# Side-chain chemistry between a helical minibinder and a *Pseudomonas* phage tail protein

## The site and the binder

A phenylalanine on a β-strand is the most distinctive feature of this site: a broad aromatic surface set among charged residues. The target is a phage tail protein from *Pseudomonas*, and the sequence used may be a single domain of it. The binder is a 94-residue minibinder. Structures and binding outcomes alike were computed, not measured: each change was judged on a modelled complex and how its interface scored. Whether any of these designs binds in reality is unknown.

Target sequence: MSNPTPKSAGTFSLAIDNNNPVAFQLVVAFEEPNHIRITGEREEWGEQVKRMEFHLAKTITGGRYYLNSPEVKLVKAVSDWVNTKYQVKTLTLDINADHTTRHIVGQFQFTADEIDSQGSGIGITGKGDFNIEYS

Starting binder sequence: SIERSNATSAEKAAFLAEVQAVYEDGKARGKARPYARAFARSFTIPELERNLAILVELQEETEVGSEEWEMLTLFIVLHQFFLVSGKRAEAARQ

Predicted complex (target, then binder):
Amino acid sequence: MSNPTPKSAGTFSLAIDNNNPVAFQLVVAFEEPNHIRITGEREEWGEQVKRMEFHLAKTITGGRYYLNSPEVKLVKAVSDWVNTKYQVKTLTLDINADHTTRHIVGQFQFTADEIDSQGSGIGITGKGDFNIEYS
Amino acid sequence: SIERSNATSAEKAAFLAEVQAVYEDGKARGKARPYARAFARSFTIPELERNLAILVELQEETEVGSEEWEMLTLFIVLHQFFLVSGKRAEAARQ
């Protein structure tokens, strides 16, 4: 395999706008009291999106979900650029989940606007996927 | 997976202060993640489990997107990483 060795939980990649997909180097998936947290984080500094994070219902089943779906408790894209904060505005998330094996595969697409961009309409589209085993 | 902590409010506050101090020290040097990583790496599996429970509980009281929320996420993720890595290494010695 030419892809990076998975770090703890599996794979998680993200493409911003029309750029090539980039894999997160730190991939963690963990069952917490109120949700399953799936996190991808880049080890490099200065990245437009250094962390992508999902909080999903512990009982999530296979299907298509949206930003307002109760099973999607949080979706967050975090920038390492100074004074840049994103608000996710739309999300499509296609899930396959097997809680017996603790395995979740997702494909997603989102749009996000910059908070406090003075109404310039600055925003991003992100799309990616994760394939993880949560602890 | 984790359970709720048995920590008192005072214990949680003390731990938060310690986390905040590590974060601010690292941030002042442009090294917040390396410092948080070193902090999390220093703990045993039982300590990681206890710390993680406290961090998640603290984050439940925090505004999503605030700097404190982001700091807590960084420490949570690194604790989860070392906990899973540690448990895999422990299982491999069986």

The phenylalanine is target Phe30. Leu26 and Val28 extend its nonpolar surface, while Glu31, Glu32, Glu41, Glu43 and Glu53 supply negative charge and Arg37, Arg51, Lys76 and Lys85 positive charge. In the starting model, the binder's helix 4 covered much of this surface, helped by helices 2 and 3 and the amino-terminal loop. Each variant below was built on the incumbent, the best design up to that point.

## Helix 4 over the charged strands

The first variant carried Ala89 to Glu, near the end of helix 4, where the alanine had no steady contact with the target. With this mutation on the binder, predicted binding was up versus the starting design, and Glu89 was carried forward. The glutamate made no steady contact either, so the contacts do not explain the gain.

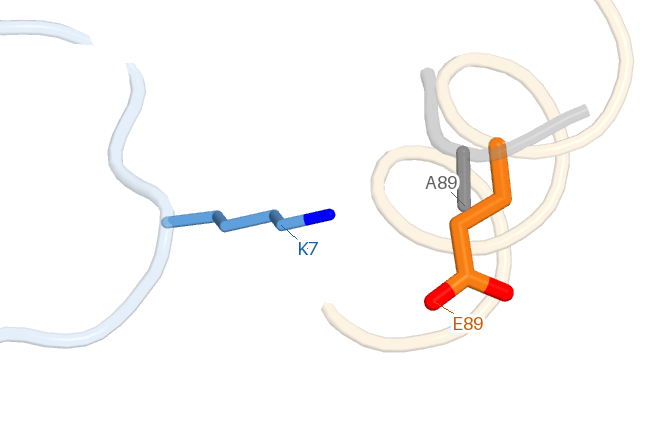
The mutation Ala89 to Glu near target Lys7, with the old side chain gray, the new one orange and the target residue blue. Here and below, any dashes link polar atoms that lie close in one sampled model; a bond that most other predictions lack is treated as absent in the text.

The next variant combined Thr73 to Asp with Gln80 to Gly, both on helix 4. Thr73 had rested on target Arg51; Gln80 had covered Val28 and Phe30 and hydrogen-bonded to Glu32. With both mutations made, the binder was predicted to bind better, and the pair joined the incumbent. Asp73 formed salt bridges with Arg37 and Arg51, despite lying near the like-charged Glu53, while Gly80 kept only slight contact with Val28 and Phe30. Opposite charge at position 73 probably helped, but the two mutations were not separated.

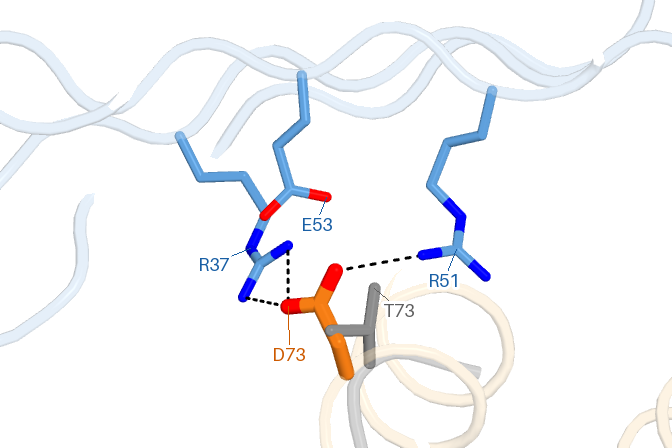
The mutation Thr73 to Asp, with target residues Arg37, Arg51 and Glu53.

## The amino-terminal loop and position 81

Ser1 to Met was tried together with Val56 to Ile. Ser1, in the loop, lay against target Glu31; Val56, on helix 3, touched Glu32 and Pro33. The call for this pair was flat: predicted binding was about the same, and the incumbent stood. Met1 still met Glu31, and Ile56 kept Glu32 but not Pro33. The added nonpolar bulk probably found little new surface to cover.

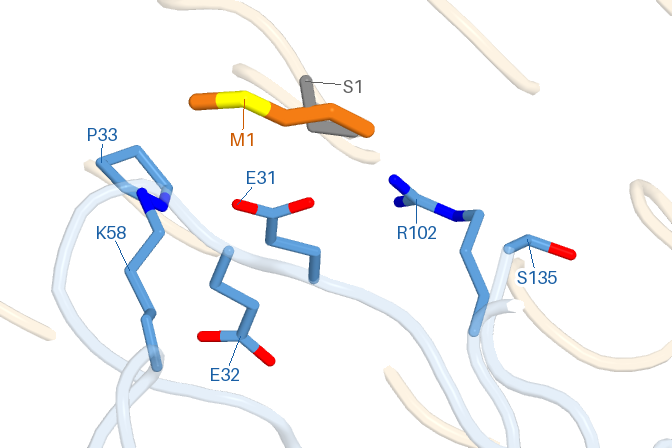
The mutation Ser1 to Met, with target residues including Glu31, Glu32 and Pro33.

Phe81 to Tyr changed a helix 4 side chain that sat against target Leu26 and Val28. Within the binding region, this mutation had a neutral predicted influence, and Phe81 was retained. Tyr81 held both contacts and added Lys7, while binder Tyr23 no longer reached Val82. The preserved aromatic ring is a likely reason for so small an effect.

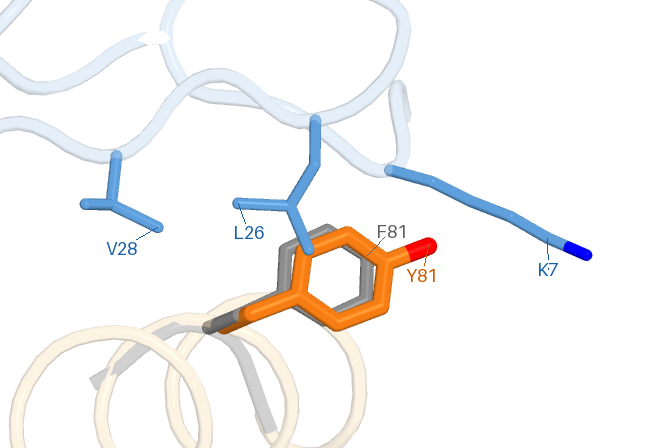
The mutation Phe81 to Tyr, with target residues Lys7, Leu26 and Val28.

Position 81 was tested again with Phe81 to Lys, now alongside Arg88 to Asn. Phe81 covered Leu26 and Val28, and the Arg88 side chain hydrogen-bonded to the backbone of target Ser8. For predicted binding, the pair was harmful, and neither mutation was kept. Lys81 gained a salt bridge with Glu43 but kept only Leu26 of its nonpolar contacts; Asn88 hydrogen-bonded to the backbone of Pro6 instead. Replacing an aromatic side chain with a charged one over nonpolar residues may have cost more than the salt bridge returned, though Asn88 could have contributed.

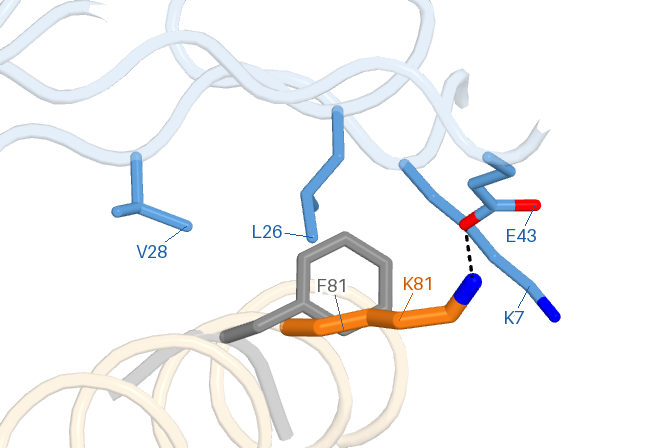
The mutation Phe81 to Lys, with target residues Lys7, Leu26, Val28 and Glu43.

## Around Phe30 and Ser135

Ile2 to Val, in the loop, was paired with Val84 to Phe on helix 4. Ile2 lay on target Phe30 and shared a backbone hydrogen bond with Glu31; Val84 made only marginal contact with Ser135. Once both were introduced, the predicted interaction strengthened, and Val2 and Phe84 entered the incumbent. Val2 preserved both of the old contacts, while Phe84 now covered Phe30 and Ser135. The larger aromatic surface at position 84 is a plausible source of the gain, although this variant alone could not assign it.

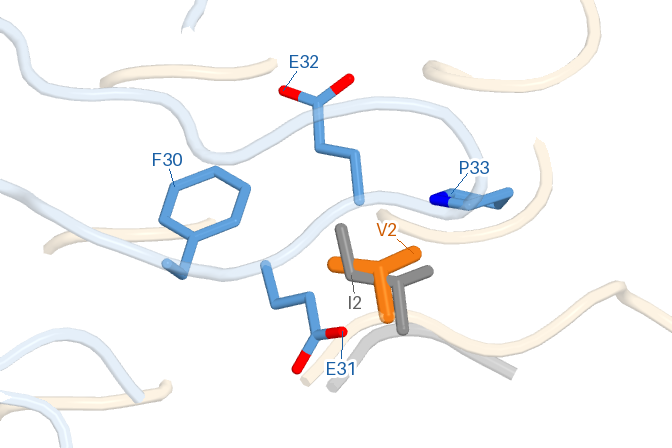
The mutation Ile2 to Val, with target residues Phe30, Glu31, Glu32 and Pro33.

Val77 to Leu lengthened a helix 4 side chain that touched target Thr39 and Glu41. With this mutation on the binder, predicted binding was flat versus the incumbent, which remained unchanged. Leu77 kept those neighbors and also reached Leu26 and Val28. Elsewhere, binder Arg33 lost its salt bridge with Glu43, which may have offset the added nonpolar contact.

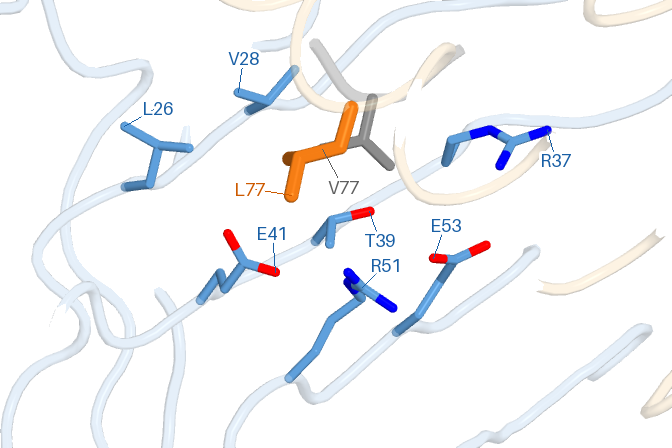
The mutation Val77 to Leu, with target residues including Leu26, Val28, Thr39 and Glu41.

Phe81 to Val and Phe84 to Tyr were then made together. Phe81 contacted target Lys7, Leu26 and Val28, and Phe84 contacted Phe30 and Ser135. With both made, the binder was predicted to bind far worse, so both phenylalanines stayed. Val81 retained only Leu26, and Tyr84 met Ser8 and Ala9 in place of its former partners. The loss of nonpolar coverage, including that of Phe30, probably mattered, but the shares of the two mutations are unknown.

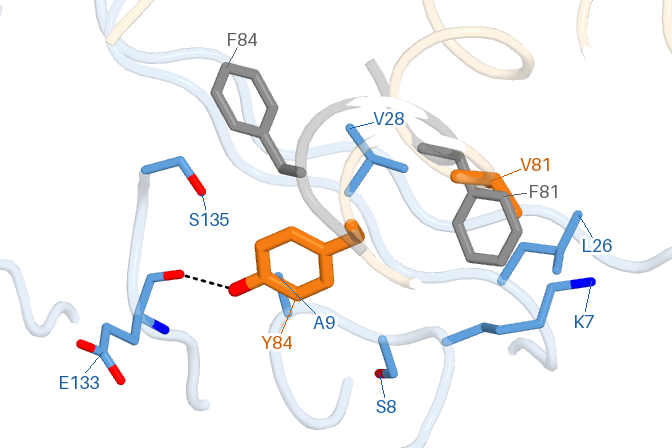
The mutations Phe81 to Val and Phe84 to Tyr, with target residues including Lys7, Leu26, Val28 and Ser135.

## The charged rim and the strand face

Ala32 to Ser, on helix 2, accompanied Glu70 to Arg on helix 4. Ala32 had no steady target contact, whereas Glu70 formed salt bridges with target Arg51, Lys76 and Lys85. The call for this pair was strongly down in predicted binding, and the incumbent held. Ser32 still touched nothing steadily, while Arg70 faced the like charge of Lys85. Reversing the charge beside a basic cluster is the likely main cause, although Ser32 was not tested alone.

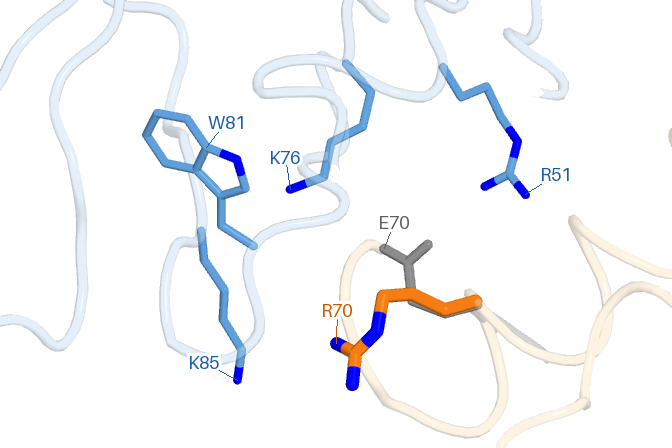
The mutation Glu70 to Arg, with target residues Arg51, Lys76, Trp81 and Lys85.

Asp73 to Tyr and Val77 to Gln altered two neighboring parts of helix 4. Asp73 held salt bridges with target Arg37 and Arg51; Val77 lay against Thr39 and Glu41. Within the binding region, the pair strongly disfavored predicted binding, and it was dropped. Tyr73 hydrogen-bonded to Glu41 and rested on Arg51 and Glu53, while Gln77 touched Leu26 and Val28 and hydrogen-bonded to Thr39. These new contacts evidently did not compensate; losing the negative charge opposite two arginines may be one reason.

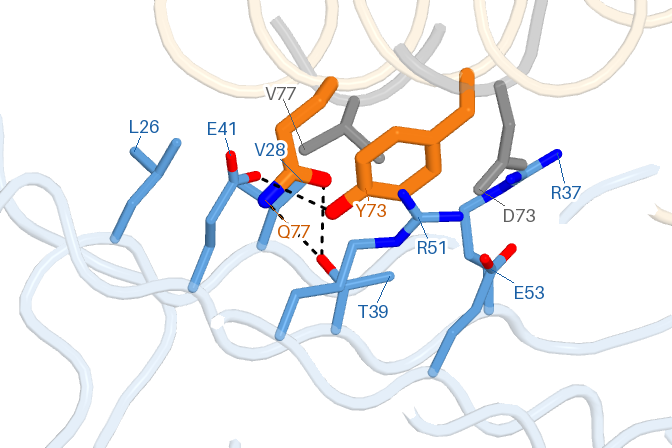
The mutations Val77 to Gln and Asp73 to Tyr, with target residues including Arg37, Thr39, Glu41 and Arg51.

Val77 to Ala was next combined with Gly80 to Leu. Val77 contacted target Thr39 and Glu41, and Gly80 made slight contact with Val28 and Phe30. For predicted binding, the pair was very harmful, and the incumbent was unaltered. The model did not settle on a reliable placement of the binder, so no new contacts can be read from it and the cause remains open.

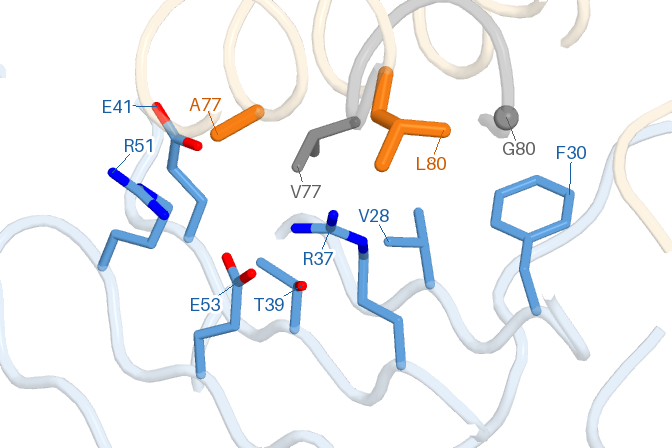
The mutations Val77 to Ala and Gly80 to Leu, with target residues including Val28, Phe30, Thr39 and Glu41.

## Helix 3 beside helix 4

Gln59 to Tyr, on helix 3, was joined to Arg88 to Ala on helix 4. Gln59 grazed target Arg37; the Arg88 side chain hydrogen-bonded to the backbone of Pro6 and Lys7 and lay against Pro6 and Ser8. Once both were introduced, the predicted interaction weakened greatly, and neither was adopted. Tyr59 gained hydrogen bonds to Glu32, His35 and Arg37 and contact with His55, but Ala88 only grazed Lys7. Removing the long polar side chain at position 88 may explain the loss, though Tyr59 cannot be excluded.

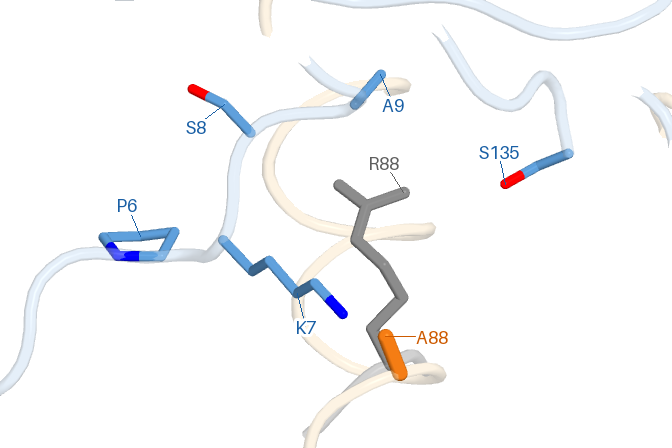
The mutation Arg88 to Ala, with target residues Pro6, Lys7, Ser8, Ala9 and Ser135.

Ile76 to Gln was a single mutation on helix 4, at a side chain resting on target Phe30. With it on the binder, predicted binding was far down versus the incumbent, and Ile76 was kept. Gln76 hydrogen-bonded to target Arg37 and no longer covered Phe30. A polar side chain in place of a nonpolar one against the aromatic ring is the likely reason.

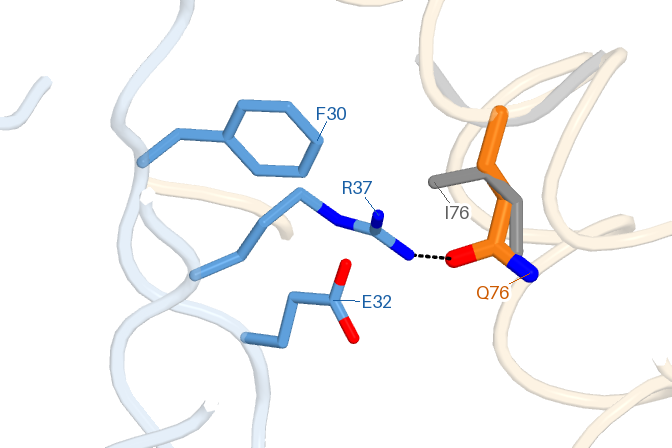
The mutation Ile76 to Gln, with target residues Phe30, Glu32 and Arg37.

Gln59 to Lys was tried with Val64 to Glu, in the loop after helix 3. Gln59 lightly touched target Arg37, and Val64 lightly touched target Leu74. With both made, the binder was predicted to bind far worse, and the incumbent persisted. Lys59 formed a salt bridge with Glu32 but sat near the like charge of Arg37; Glu64 remained marginal, beside Lys73 and Leu74. Binder Arg33 also lost its contacts with Glu43. The local contacts do not clearly account for so large a drop.

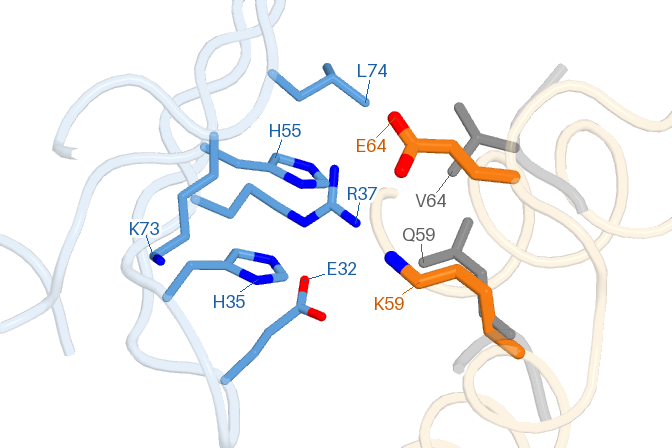
The mutations Gln59 to Lys and Val64 to Glu, with target residues including Glu32, Arg37, Lys73 and Leu74.

Phe84 to Pro tested helix 4 at the side chain covering target Phe30 and Ser135. The call for this single mutation was strongly down in predicted binding, and Phe84 remained. Pro84 had no steady target contact. Loss of the large aromatic side chain is the simplest explanation, although proline also fits poorly within a helix.

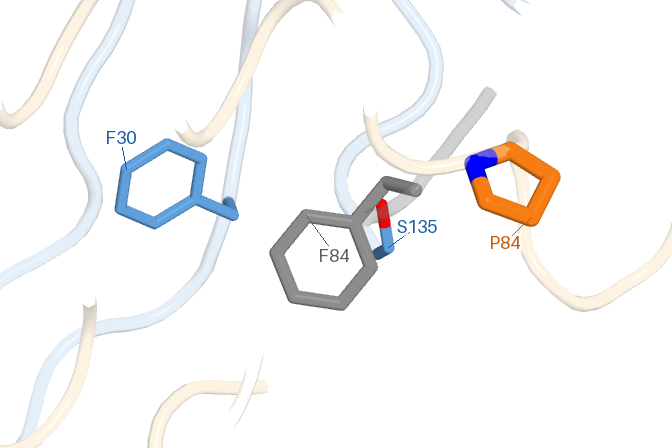
The mutation Phe84 to Pro, with target residues Phe30 and Ser135.

## The loop again, and the Asn34 edge

Val2 to Ile restored the original loop residue while Phe84 stayed in place. Val2 lay on target Phe30 and shared a backbone hydrogen bond with Glu31. Within the binding region, this mutation had a neutral predicted influence, and Val2 was kept. Ile2 maintained both interactions and added Glu32. The two side chains are similar in size and polarity, which fits the flat result and suggests that Phe84 supplied most of the earlier gain.

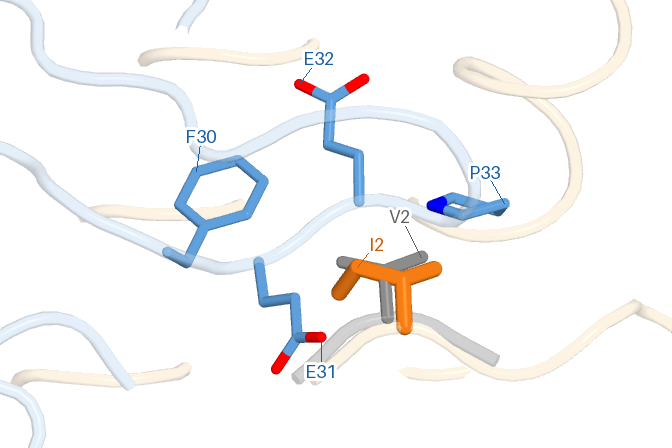
The mutation Val2 to Ile, with target residues Phe30, Glu31, Glu32 and Pro33.

Val2 to Thr was paired with Leu74 to Ile on the binder's helix 4. Val2 had the contacts just described, and binder Leu74 had none that were steady. For predicted binding, the pair was inconsequential, and the incumbent did not change. Thr2 only grazed Pro33, and Ile74 only grazed target Arg51. Elsewhere, Val56 met Pro33 and Trp69 met His55, which may have balanced the contacts lost at position 2.

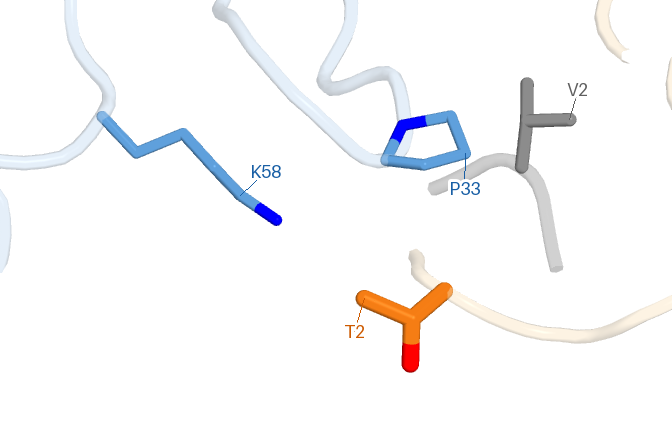
The mutation Val2 to Thr, with target residues Pro33 and Lys58 and the old binder laid onto the new pose.

Glu60 to Leu, on helix 3, was combined with Glu67 to Ser on helix 4. Glu60 hydrogen-bonded to target Asn34; Glu67 had no steady contact. Once both were introduced, the predicted interaction persisted essentially unaltered, and neither was carried forward. Leu60 barely met Asn34, and Ser67 remained without steady contact. The hydrogen bond to Asn34 therefore appeared dispensable in this setting, perhaps because contacts gained elsewhere made up for it.

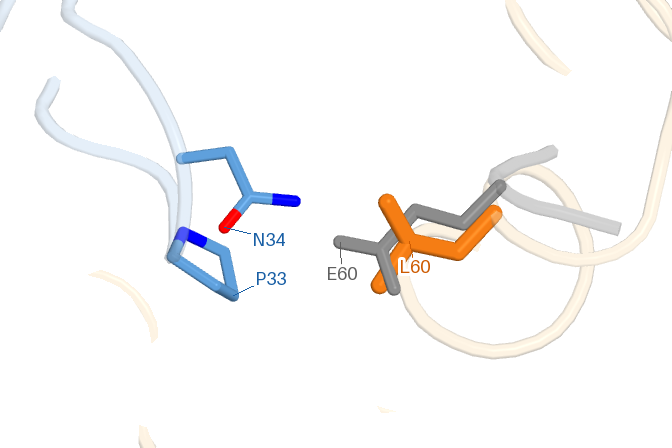
The mutation Glu60 to Leu, with target residues Pro33 and Asn34.

## The assembled interface

The overall best design was the incumbent carrying Ala89 to Glu, Thr73 to Asp, Gln80 to Gly, Ile2 to Val and Val84 to Phe. Its predicted binding was far better than that of the starting design, and its modelled interface was confident. In that model, Glu89 formed a salt bridge with target Lys7, a contact absent when the mutation first appeared.

Final binder sequence: SVERSNATSAEKAAFLAEVQAVYEDGKARGKARPYARAFARSFTIPELERNLAILVELQEETEVGSEEWEMLDLFIVLHGFFLFSGKREEAARQ

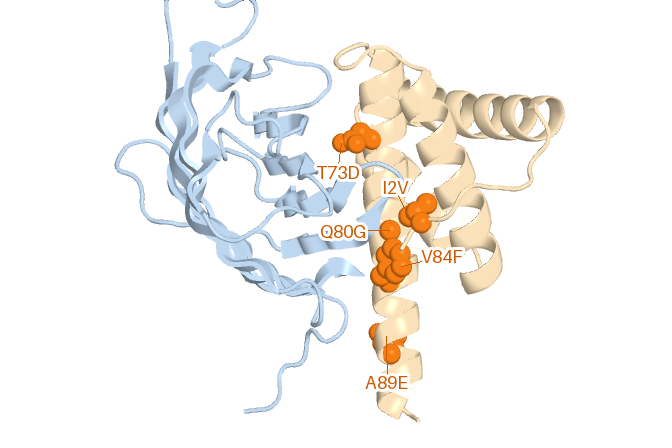
The whole final complex, with the target pale blue, the binder pale orange and the side chains that differ from the start shown as orange spheres.

## What this target wants from a binder

The predictions favored a nonpolar core on helix 4, flanked by matched charges. Around target Phe30, the clearest evidence came from single mutations: Ile76 did not tolerate Gln, and Phe84 did not tolerate Pro. Phe84 to Tyr also accompanied a large loss, but together with Phe81 to Val. Position 81, over Leu26 and Val28, accepted Phe or Tyr; Lys and Val fared worse, each in a pair. Position 77 accepted Val or Leu, while Gln and Ala appeared only in pairs that were predicted to be much weaker.

Near Arg37, Arg51, Lys76 and Lys85, the predictions favored acidic side chains at positions 70 and 73. Positive charge at 70 is best avoided; the case for Asp73 is strong but rests on paired mutations. Arg88, reaching the backbone of Pro6 and Lys7, looks worth keeping, with the same reservation. Glu89 was favored on its own, though its contact with Lys7 emerged only later.

Other positions seemed more permissive. Val and Ile were interchangeable at position 2, and the pairs containing Thr2, Met1 or Leu60 changed little. Gly80 arrived in a favorable pair, and Leu80 in a very unfavorable one, so bulk there carries risk without a proven cause. Gln59 is best left alone, since both pairs that replaced it were predicted to bind far worse. Above all, a new hydrogen bond or salt bridge did not reliably repay lost nonpolar coverage or a lost charge match.